Designing an antibody against arsenate reductase

A surface crowded with glutamates poses a chemical problem: carboxylates are comfortable in water, and a binder that covers them must make up for the water it displaces. This site on arsenate reductase spreads such residues across a helix, a loop and a strand.

The target sequence is: MQIYHNPRCSKSRTALEQAEAFAEKQGESLEVIEYLKTPPTLAELKTLAKQLDTPLRSLVRENEDEYAQLNLAAASDDALLKAIAEHPKLLQRPVLVRDGKATIGRTPEALDAFLK

The starting antibody Fv is: VH: QVQLVQSGAEVKKPGSSVKVSCKASGGTFSDSLTSWVRQAPGQGLEWMGWIAPTFGMLNYAQKFQGRVIITADESSNTAYMELNSLKSEDTAVYYCAKQPPYTRYNGNLYFSLKFDIWGQGTMVTVSS VL: DIVLTQTPLSLPVSLGDQASISCRSSQSLFQSIFKNLLHWYLQKPGQSPKLLIYKVSNRASGVPDRFSGSGSGTDFTLKISRVEAEDLGVYFCSQATENQSTTFGAGTKLELK

A model of the two together, with the target as the first chain:
Amino acid sequence: MQIYHNPRCSKSRTALEQAEAFAEKQGESLEVIEYLKTPPTLAELKTLAKQLDTPLRSLVRENEDEYAQLNLAAASDDALLKAIAEHPKLLQRPVLVRDGKATIGRTPEALDAFLK
Amino acid sequence: QVQLVQSGAEVKKPGSSVKVSCKASGGTFSDSLTSWVRQAPGQGLEWMGWIAPTFGMLNYAQKFQGRVIITADESSNTAYMELNSLKSEDTAVYYCAKQPPYTRYNGNLYFSLKFDIWGQGTMVTVSS
Amino acid sequence: DIVLTQTPLSLPVSLGDQASISCRSSQSLFQSIFKNLLHWYLQKPGQSPKLLIYKVSNRASGVPDRFSGSGSGTDFTLKISRVEAEDLGVYFCSQATENQSTTFGAGTKLELK
């Protein structure tokens, strides 16, 4: 299982704690990726977008200055993913990945549904 | 469930070597760490080293550095511990143990070294 | 190397007693990512060790709730609220820090009076 993590985000810290507990219980490896230090590549973002249980646009943070500056509201899916690759702050977090599926773990409901 | 089955008891002369096998069955031998721990009669537990075959990583306890060789064969789900230059004080039960898979944090591997699966033990007796 | 000192080395009890076992580390077990990697094992006569508690206070699968662990830094405790016959044997603490070696305490023998 993988988690794209920002330690300065409270929702990301909560998700990491639950992912750690779940991986321990399952006897499963956990990869923690601080995406601001080790940014995902465009290829990795394309894979995430296919694995995600929500629309691709849910991967982008609309409240970042770069969202407006790069006019991402009007951007194609490919342009969105390129923007995230070039500006990792745009990535919505946390993103959990397990068994070819991904979710944005920002709510208890999303985490509970994904970690079963 | 995963089970660890070790090779049988051995009697050895001082100065010789022993190689103990530890085969995992009933599950997959993936991404996990295998440790070797020994226990002399009436004594406590002594960690000897571990191997993480997927990453080509080894760690030996300082006491055994230069005498112990830990290897693994991923195709047969078997780990091996070889102890060389045997002495009478090496008389012990030798255990293999496994922990859950690793956590990787920012490319760095972390092992909890909590051993939740143990082999049955292999008695090695060193006598002249 | 980190040294784990267990006290007492022998703990005579009656069935139904509360038991408490101490493990003291020569160095603090706080680490940046995996804090307090301290584990407890029970070894019954003629058997392999069995994991009881991991990471100070987490019970392993199938371990009864009469077992509890606590502590942080250098001082750790295993408690048994009501000792049963199946709890007799030798208890070991162990530690790990950030892919370093592991060490074990010398053991505490829980035995009938």

Every structure and outcome here is a model's prediction, and none comes from an experiment. Numbering runs sequentially along each chain, not by an antibody scheme. Binder residues are marked heavy or light, and all others are the target's.

At the start, the heavy CDR-H3 loop meets the target's loop at G27 to S29, follows its strand from L30 to E34, and reaches helical E24. Each variant is built on the current lead and compared with it.

Q: What happens when heavy R104Y and light Y54K are made together?

A: Heavy R104 forms backbone hydrogen bonds with target L30 and V32 and lies against E31, while light Y54, in the framework, rests on E24. The variant is a poorer predicted binder, and the model cannot place it with confidence. Losing a positive charge beside E31 may hurt, but neither mutation can be blamed individually.

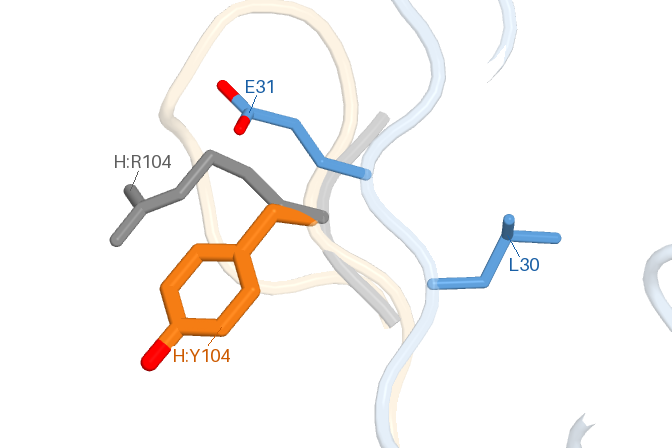
Heavy R104Y is shown near target L30 and E31, with the old side chain gray, the new one orange and the target's residues blue. In every panel, a dashed line is a polar contact in that particular model; the discussion ignores those that don't recur across predictions.

Q: Can heavy Y105K put a positive charge to use near the target's strand?

A: Heavy Y105 lies against target V32 and E34 and hydrogen-bonds to E34. With lysine, the design is a poorer predicted binder and has no reliable pose. Charge alone probably cannot replace a ring that covers valine while offering a hydroxyl to glutamate.

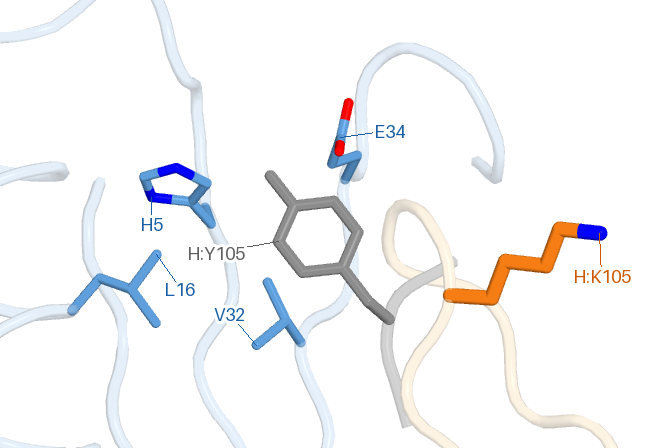
Heavy Y105K is shown with target H5, L16, V32 and E34.

Q: How does arginine fare there, in heavy Y105R?

A: The same tyrosine contacts with V32 and E34 are at stake. This too is a poorer predicted binder, with an uncertain placement. Arginine is flat at its tip and donates hydrogen bonds, so the result suggests that tyrosine's uncharged aromatic surface matters.

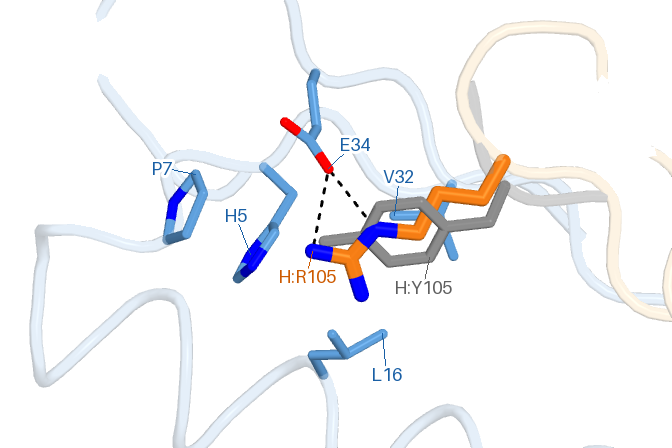
Heavy Y105R is shown with target H5, P7, L16, V32 and E34.

Q: What does light Y54I do?

A: Light Y54 leans on target E24. The variant is a comparable predicted binder, so the starting design remains the current lead. Isoleucine only grazes E24, but heavy S112 gains a hydrogen bond to it and light K55 forms a salt bridge with E20. The ring seems dispensable, perhaps because these other contacts compensate.

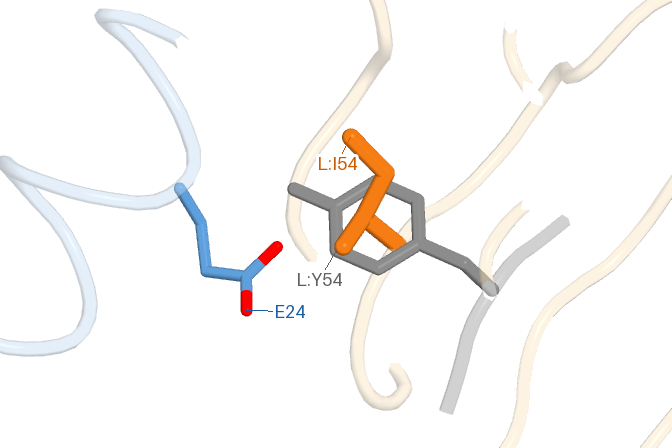
Light Y54I is shown beside target E24.

Q: Is there room for a hydrophobic side chain through heavy N106I?

A: Heavy N106 pairs its backbone with target V32, touches E34 and hydrogen-bonds to the E34 backbone. The mutation gives a poorer predicted binder that the model cannot dock convincingly. Isoleucine has no side-chain hydrogen-bonding group, which probably suits this polar spot badly.

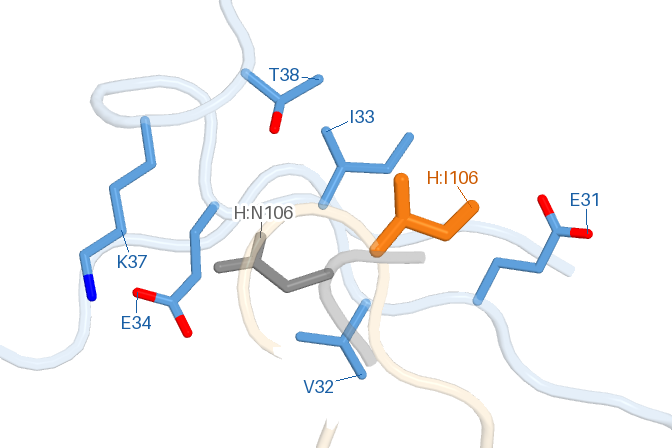
Heavy N106I is shown near target E31 to E34, K37 and T38.

Q: What follows from the charge reversal light K55E?

A: Light K55, in CDR-L2, only brushes target E24 in the current lead. The result is a poorer predicted binder with no dependable pose. A new carboxylate facing an acidic helix is likely to be repelled, even where direct contact is slight.

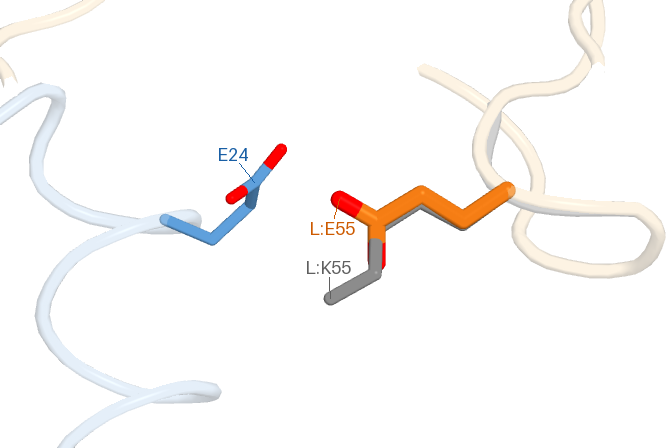
Light K55E is shown near target E24, with the variant laid onto the earlier design's pose.

Q: How do heavy T103I and light N36D perform as a pair?

A: Heavy T103 sits against target L30, and light N36, in CDR-L1, makes no lasting target contact. The pair yields a better predicted binder, which becomes the current lead. Heavy I103 now rests on helical E20. Light D36 still has no steady contact, but its neighbor light K35 gains a salt bridge with E17. The longer isoleucine may reach the helix more easily, or aspartate may reposition the light loop; this variant cannot separate the two.

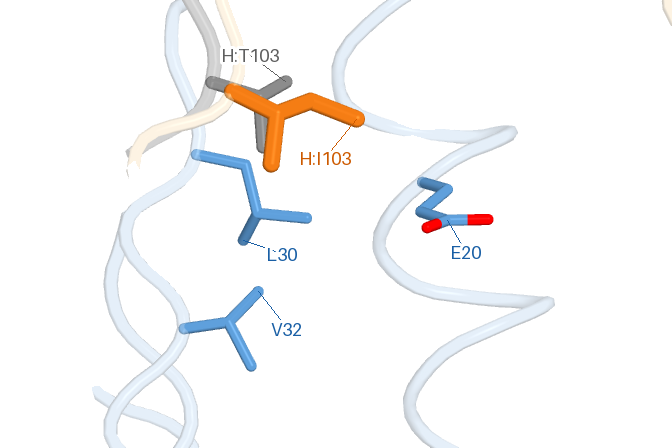
Heavy T103I is shown with target E20, L30 and V32.

Q: What about an aromatic ring on the light chain, through light K55Y?

A: In the current lead, light K55 forms a salt bridge with target E20. Tyrosine makes this a poorer predicted binder, and its position on the target is unresolved. Both an acidic and a neutral replacement do worse than lysine, suggesting that the positive charge itself is useful.

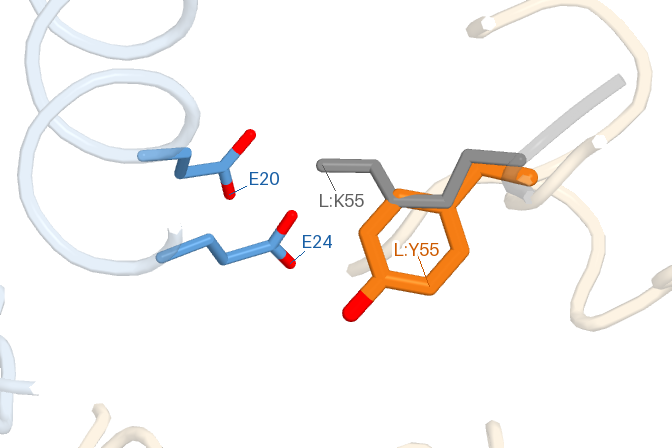
Light K55Y is shown with target E20 and E24.

Q: What is the effect of removing a side chain with heavy Y105G?

A: Heavy Y105 still covers target V32 and hydrogen-bonds to E34. The glycine variant is a far poorer predicted binder, with no trustworthy pose. It gives up the ring and hydroxyl and may also loosen the backbone. As with lysine and arginine, the likely lesson is that tyrosine's shape and chemistry fit this stretch of strand.

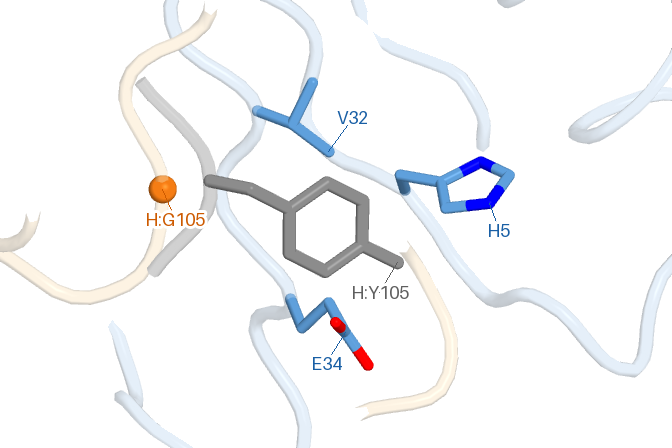
Heavy Y105G is shown with target H5, V32 and E34.

Q: How does the design respond to heavy P101N?

A: Heavy P101 lies against the target's loop at G27, E28 and S29. The variant is a far better predicted binder and takes over as the current lead. Asparagine keeps contact with G27 and E28, and neighboring heavy Y102 gains a hydrogen bond from its backbone to S29. Removing proline's constraint may let the chain settle against the target, while the amide offers a polar group to a polar loop.

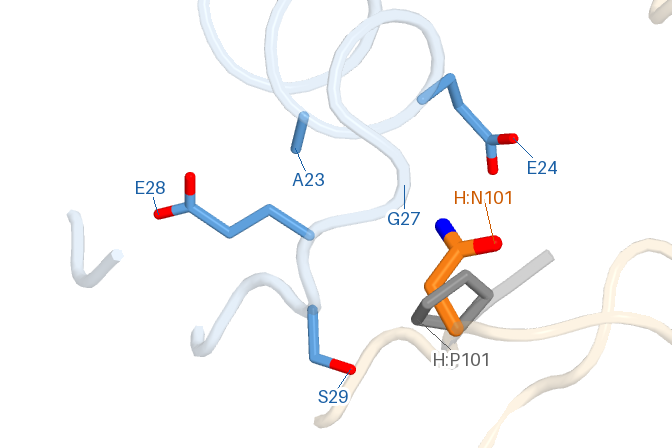
Heavy P101N is shown with target A23, E24, G27, E28 and S29.

Q: Does it matter which basic residue is used, as in heavy R104K?

A: Heavy R104 hydrogen-bonds through its backbone to target L30 and V32 and touches E31. Lysine gives a better predicted binder, and this is the new current lead. Those contacts all persist. Heavy N106 trades its backbone-directed bonds to V32 and E34, and its snug fit against E34, for a different hydrogen bond to E34, while heavy S112 gains one to E24. The slimmer lysine may let the loop adjust while keeping a positive charge near E31.

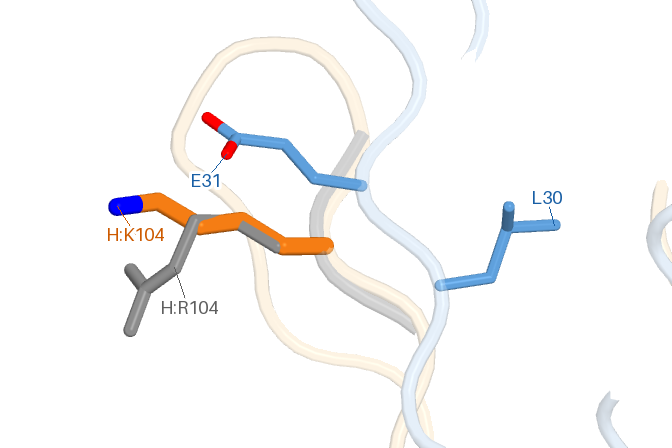
Heavy R104K is shown with target L30 and E31.

Q: What comes of lengthening an acidic side chain with heavy D31E?

A: Heavy D31, in CDR-H1, has no persistent target contact. The variant is neither a better nor a poorer predicted binder and is not kept. Heavy E31 also stays clear of the target, which probably explains the tolerance, although heavy K114 gains a salt bridge with E24.

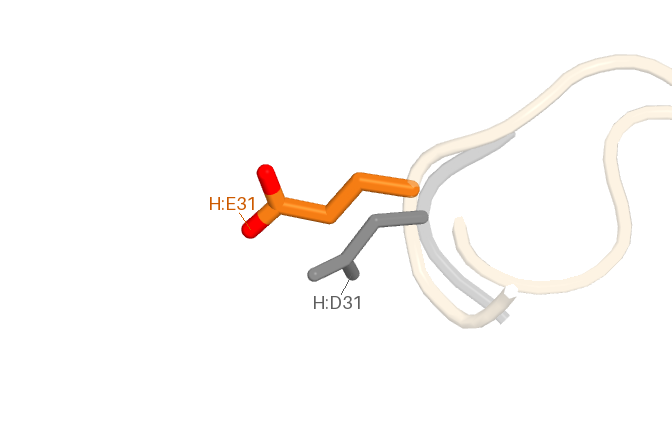
Heavy D31E is shown with no target residue close enough to draw.

Q: Does light T97V make a difference?

A: Light T97, in CDR-L3, does not steadily touch the target. Valine leaves an equivalent predicted binder, and the current lead stands. It makes no regular contact either, so this similarly sized replacement probably goes unnoticed at the interface.

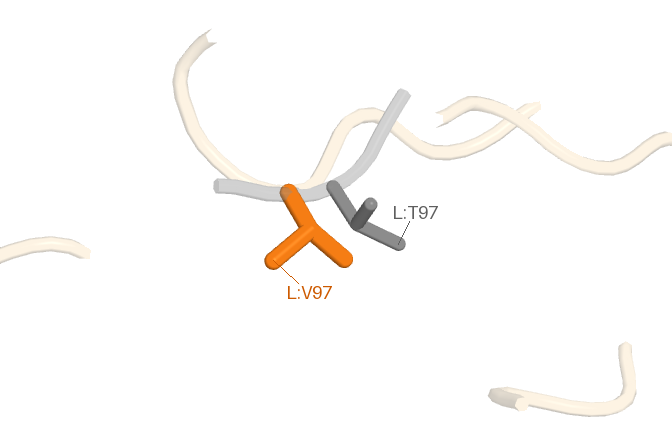
Light T97V is shown with no target residue in drawing range.

Q: And heavy L58I?

A: Heavy L58, in CDR-H2, lacks any stable target contact. The outcome is a similar predicted binder, so the mutation is left behind. Isoleucine also stays off the target. Heavy P100 gains contact with G27 and heavy K114 a salt bridge with E24, but these shifts bring no evident benefit.

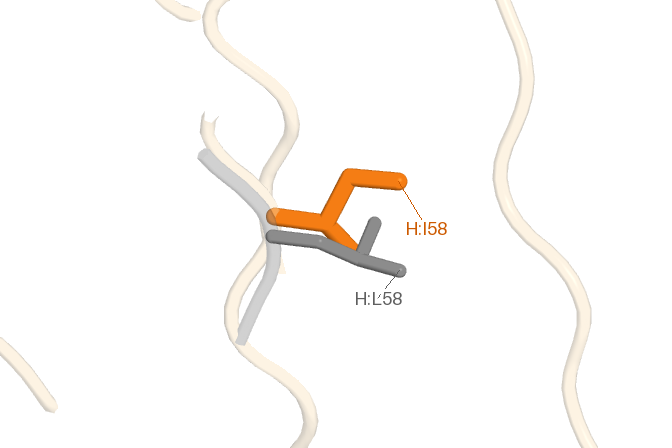
Heavy L58I is shown with no target residue nearby.

Q: What do heavy P100R and heavy F111Y do together?

A: Heavy P100 skims target G27 and S29, and heavy F111 has no consistent contact. Together they give a comparable predicted binder and are not carried forward. Arginine only skims Q26 and G27, and tyrosine stays unengaged. Heavy D31 gains a hydrogen bond to S29, heavy N101 one to the E28 backbone, and heavy K114 a salt bridge with E24. However, the bonds from heavy N106 to E34 and heavy S112 to E24 disappear, so gains and losses may cancel.

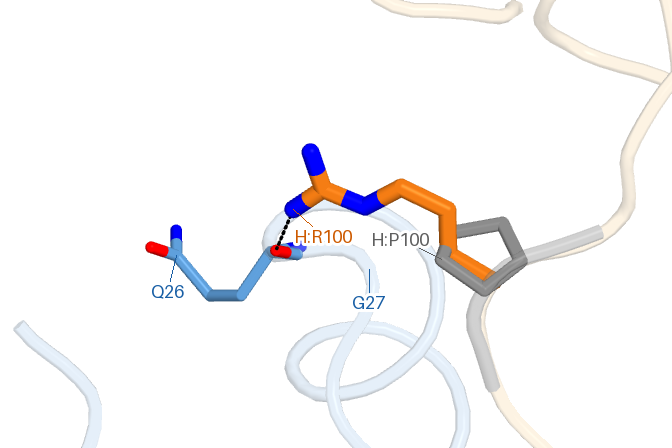
Heavy P100R is shown beside target Q26 and G27.

Q: How does heavy I103K fare beside the acidic helix?

A: Heavy I103 rests against target E20. The lysine variant is a poorer predicted binder. It does form a salt bridge with E20, and heavy N106 regains its backbone bond to V32 and its fit against E34. But light K55 loses its own bridge to E20, and heavy S112 and K114 lose their contacts with E24. The new lysine may compete for a glutamate that already has a partner.

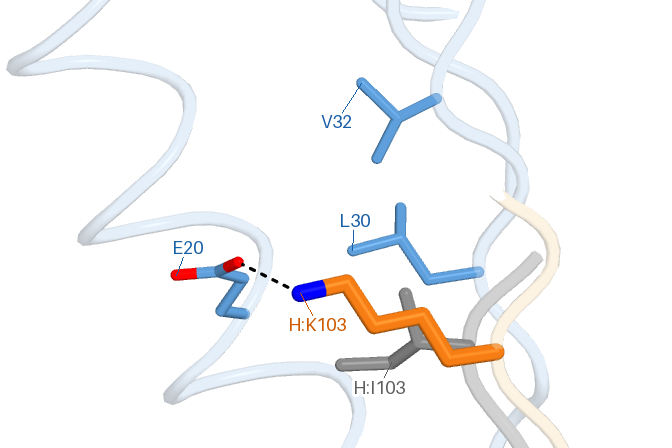
Heavy I103K is shown with target E20, L30 and V32.

Q: What happens when heavy I103T restores the original residue?

A: The mutation removes the isoleucine lying on target E20. The variant is an equally good predicted binder, and the current lead is retained. Threonine makes only faint contact with L30 and V32, and heavy K114 gains a salt bridge with E24. Isoleucine is therefore not essential in this background. That hints that light N36D contributed to the earlier paired gain, though it is never tested alone.

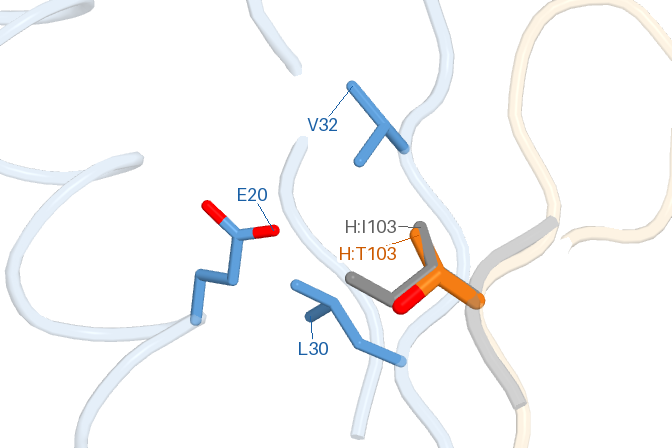
Heavy I103T is shown with target E20, L30 and V32.

The best design overall carries heavy P101N, T103I and R104K with light N36D. It is a far better predicted binder than the start, and its interface is modelled with confidence.

Its sequence is: VH: QVQLVQSGAEVKKPGSSVKVSCKASGGTFSDSLTSWVRQAPGQGLEWMGWIAPTFGMLNYAQKFQGRVIITADESSNTAYMELNSLKSEDTAVYYCAKQPNYIKYNGNLYFSLKFDIWGQGTMVTVSS VL: DIVLTQTPLSLPVSLGDQASISCRSSQSLFQSIFKDLLHWYLQKPGQSPKLLIYKVSNRASGVPDRFSGSGSGTDFTLKISRVEAEDLGVYFCSQATENQSTTFGAGTKLELK

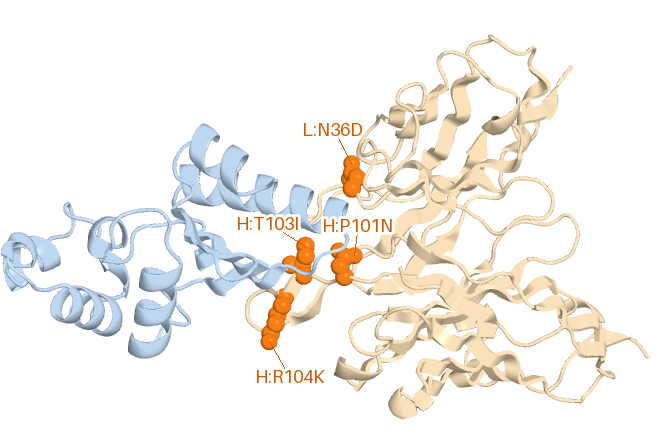
The whole final complex is shown with the target pale blue, the binder pale orange and the side chains that differ from the start as orange spheres.

The predictions favor a CDR-H3 that runs along the target's strand, with heavy Y102 and K104 pairing their backbones with L30 and V32. At heavy 101 they prefer asparagine to proline; in the final model it touches G27 and E28 and hydrogen-bonds to E24. They favor an uncharged, branched residue at heavy 103, lysine over arginine at heavy 104, tyrosine at heavy 105 for V32 and E34, and a polar amide at heavy 106. On the helix, light K55 supplies the positive charge for E20, while heavy S112 and K114 and light Y54 surround E24, the last tolerating isoleucine.

They disfavor replacing heavy Y105, making heavy 106 hydrophobic, removing the charge of light K55, or crowding E20 with another lysine. Conservative changes away from the interface do little. Acidic as this target is, the predictions reward positive charge only where it fits among the existing contacts.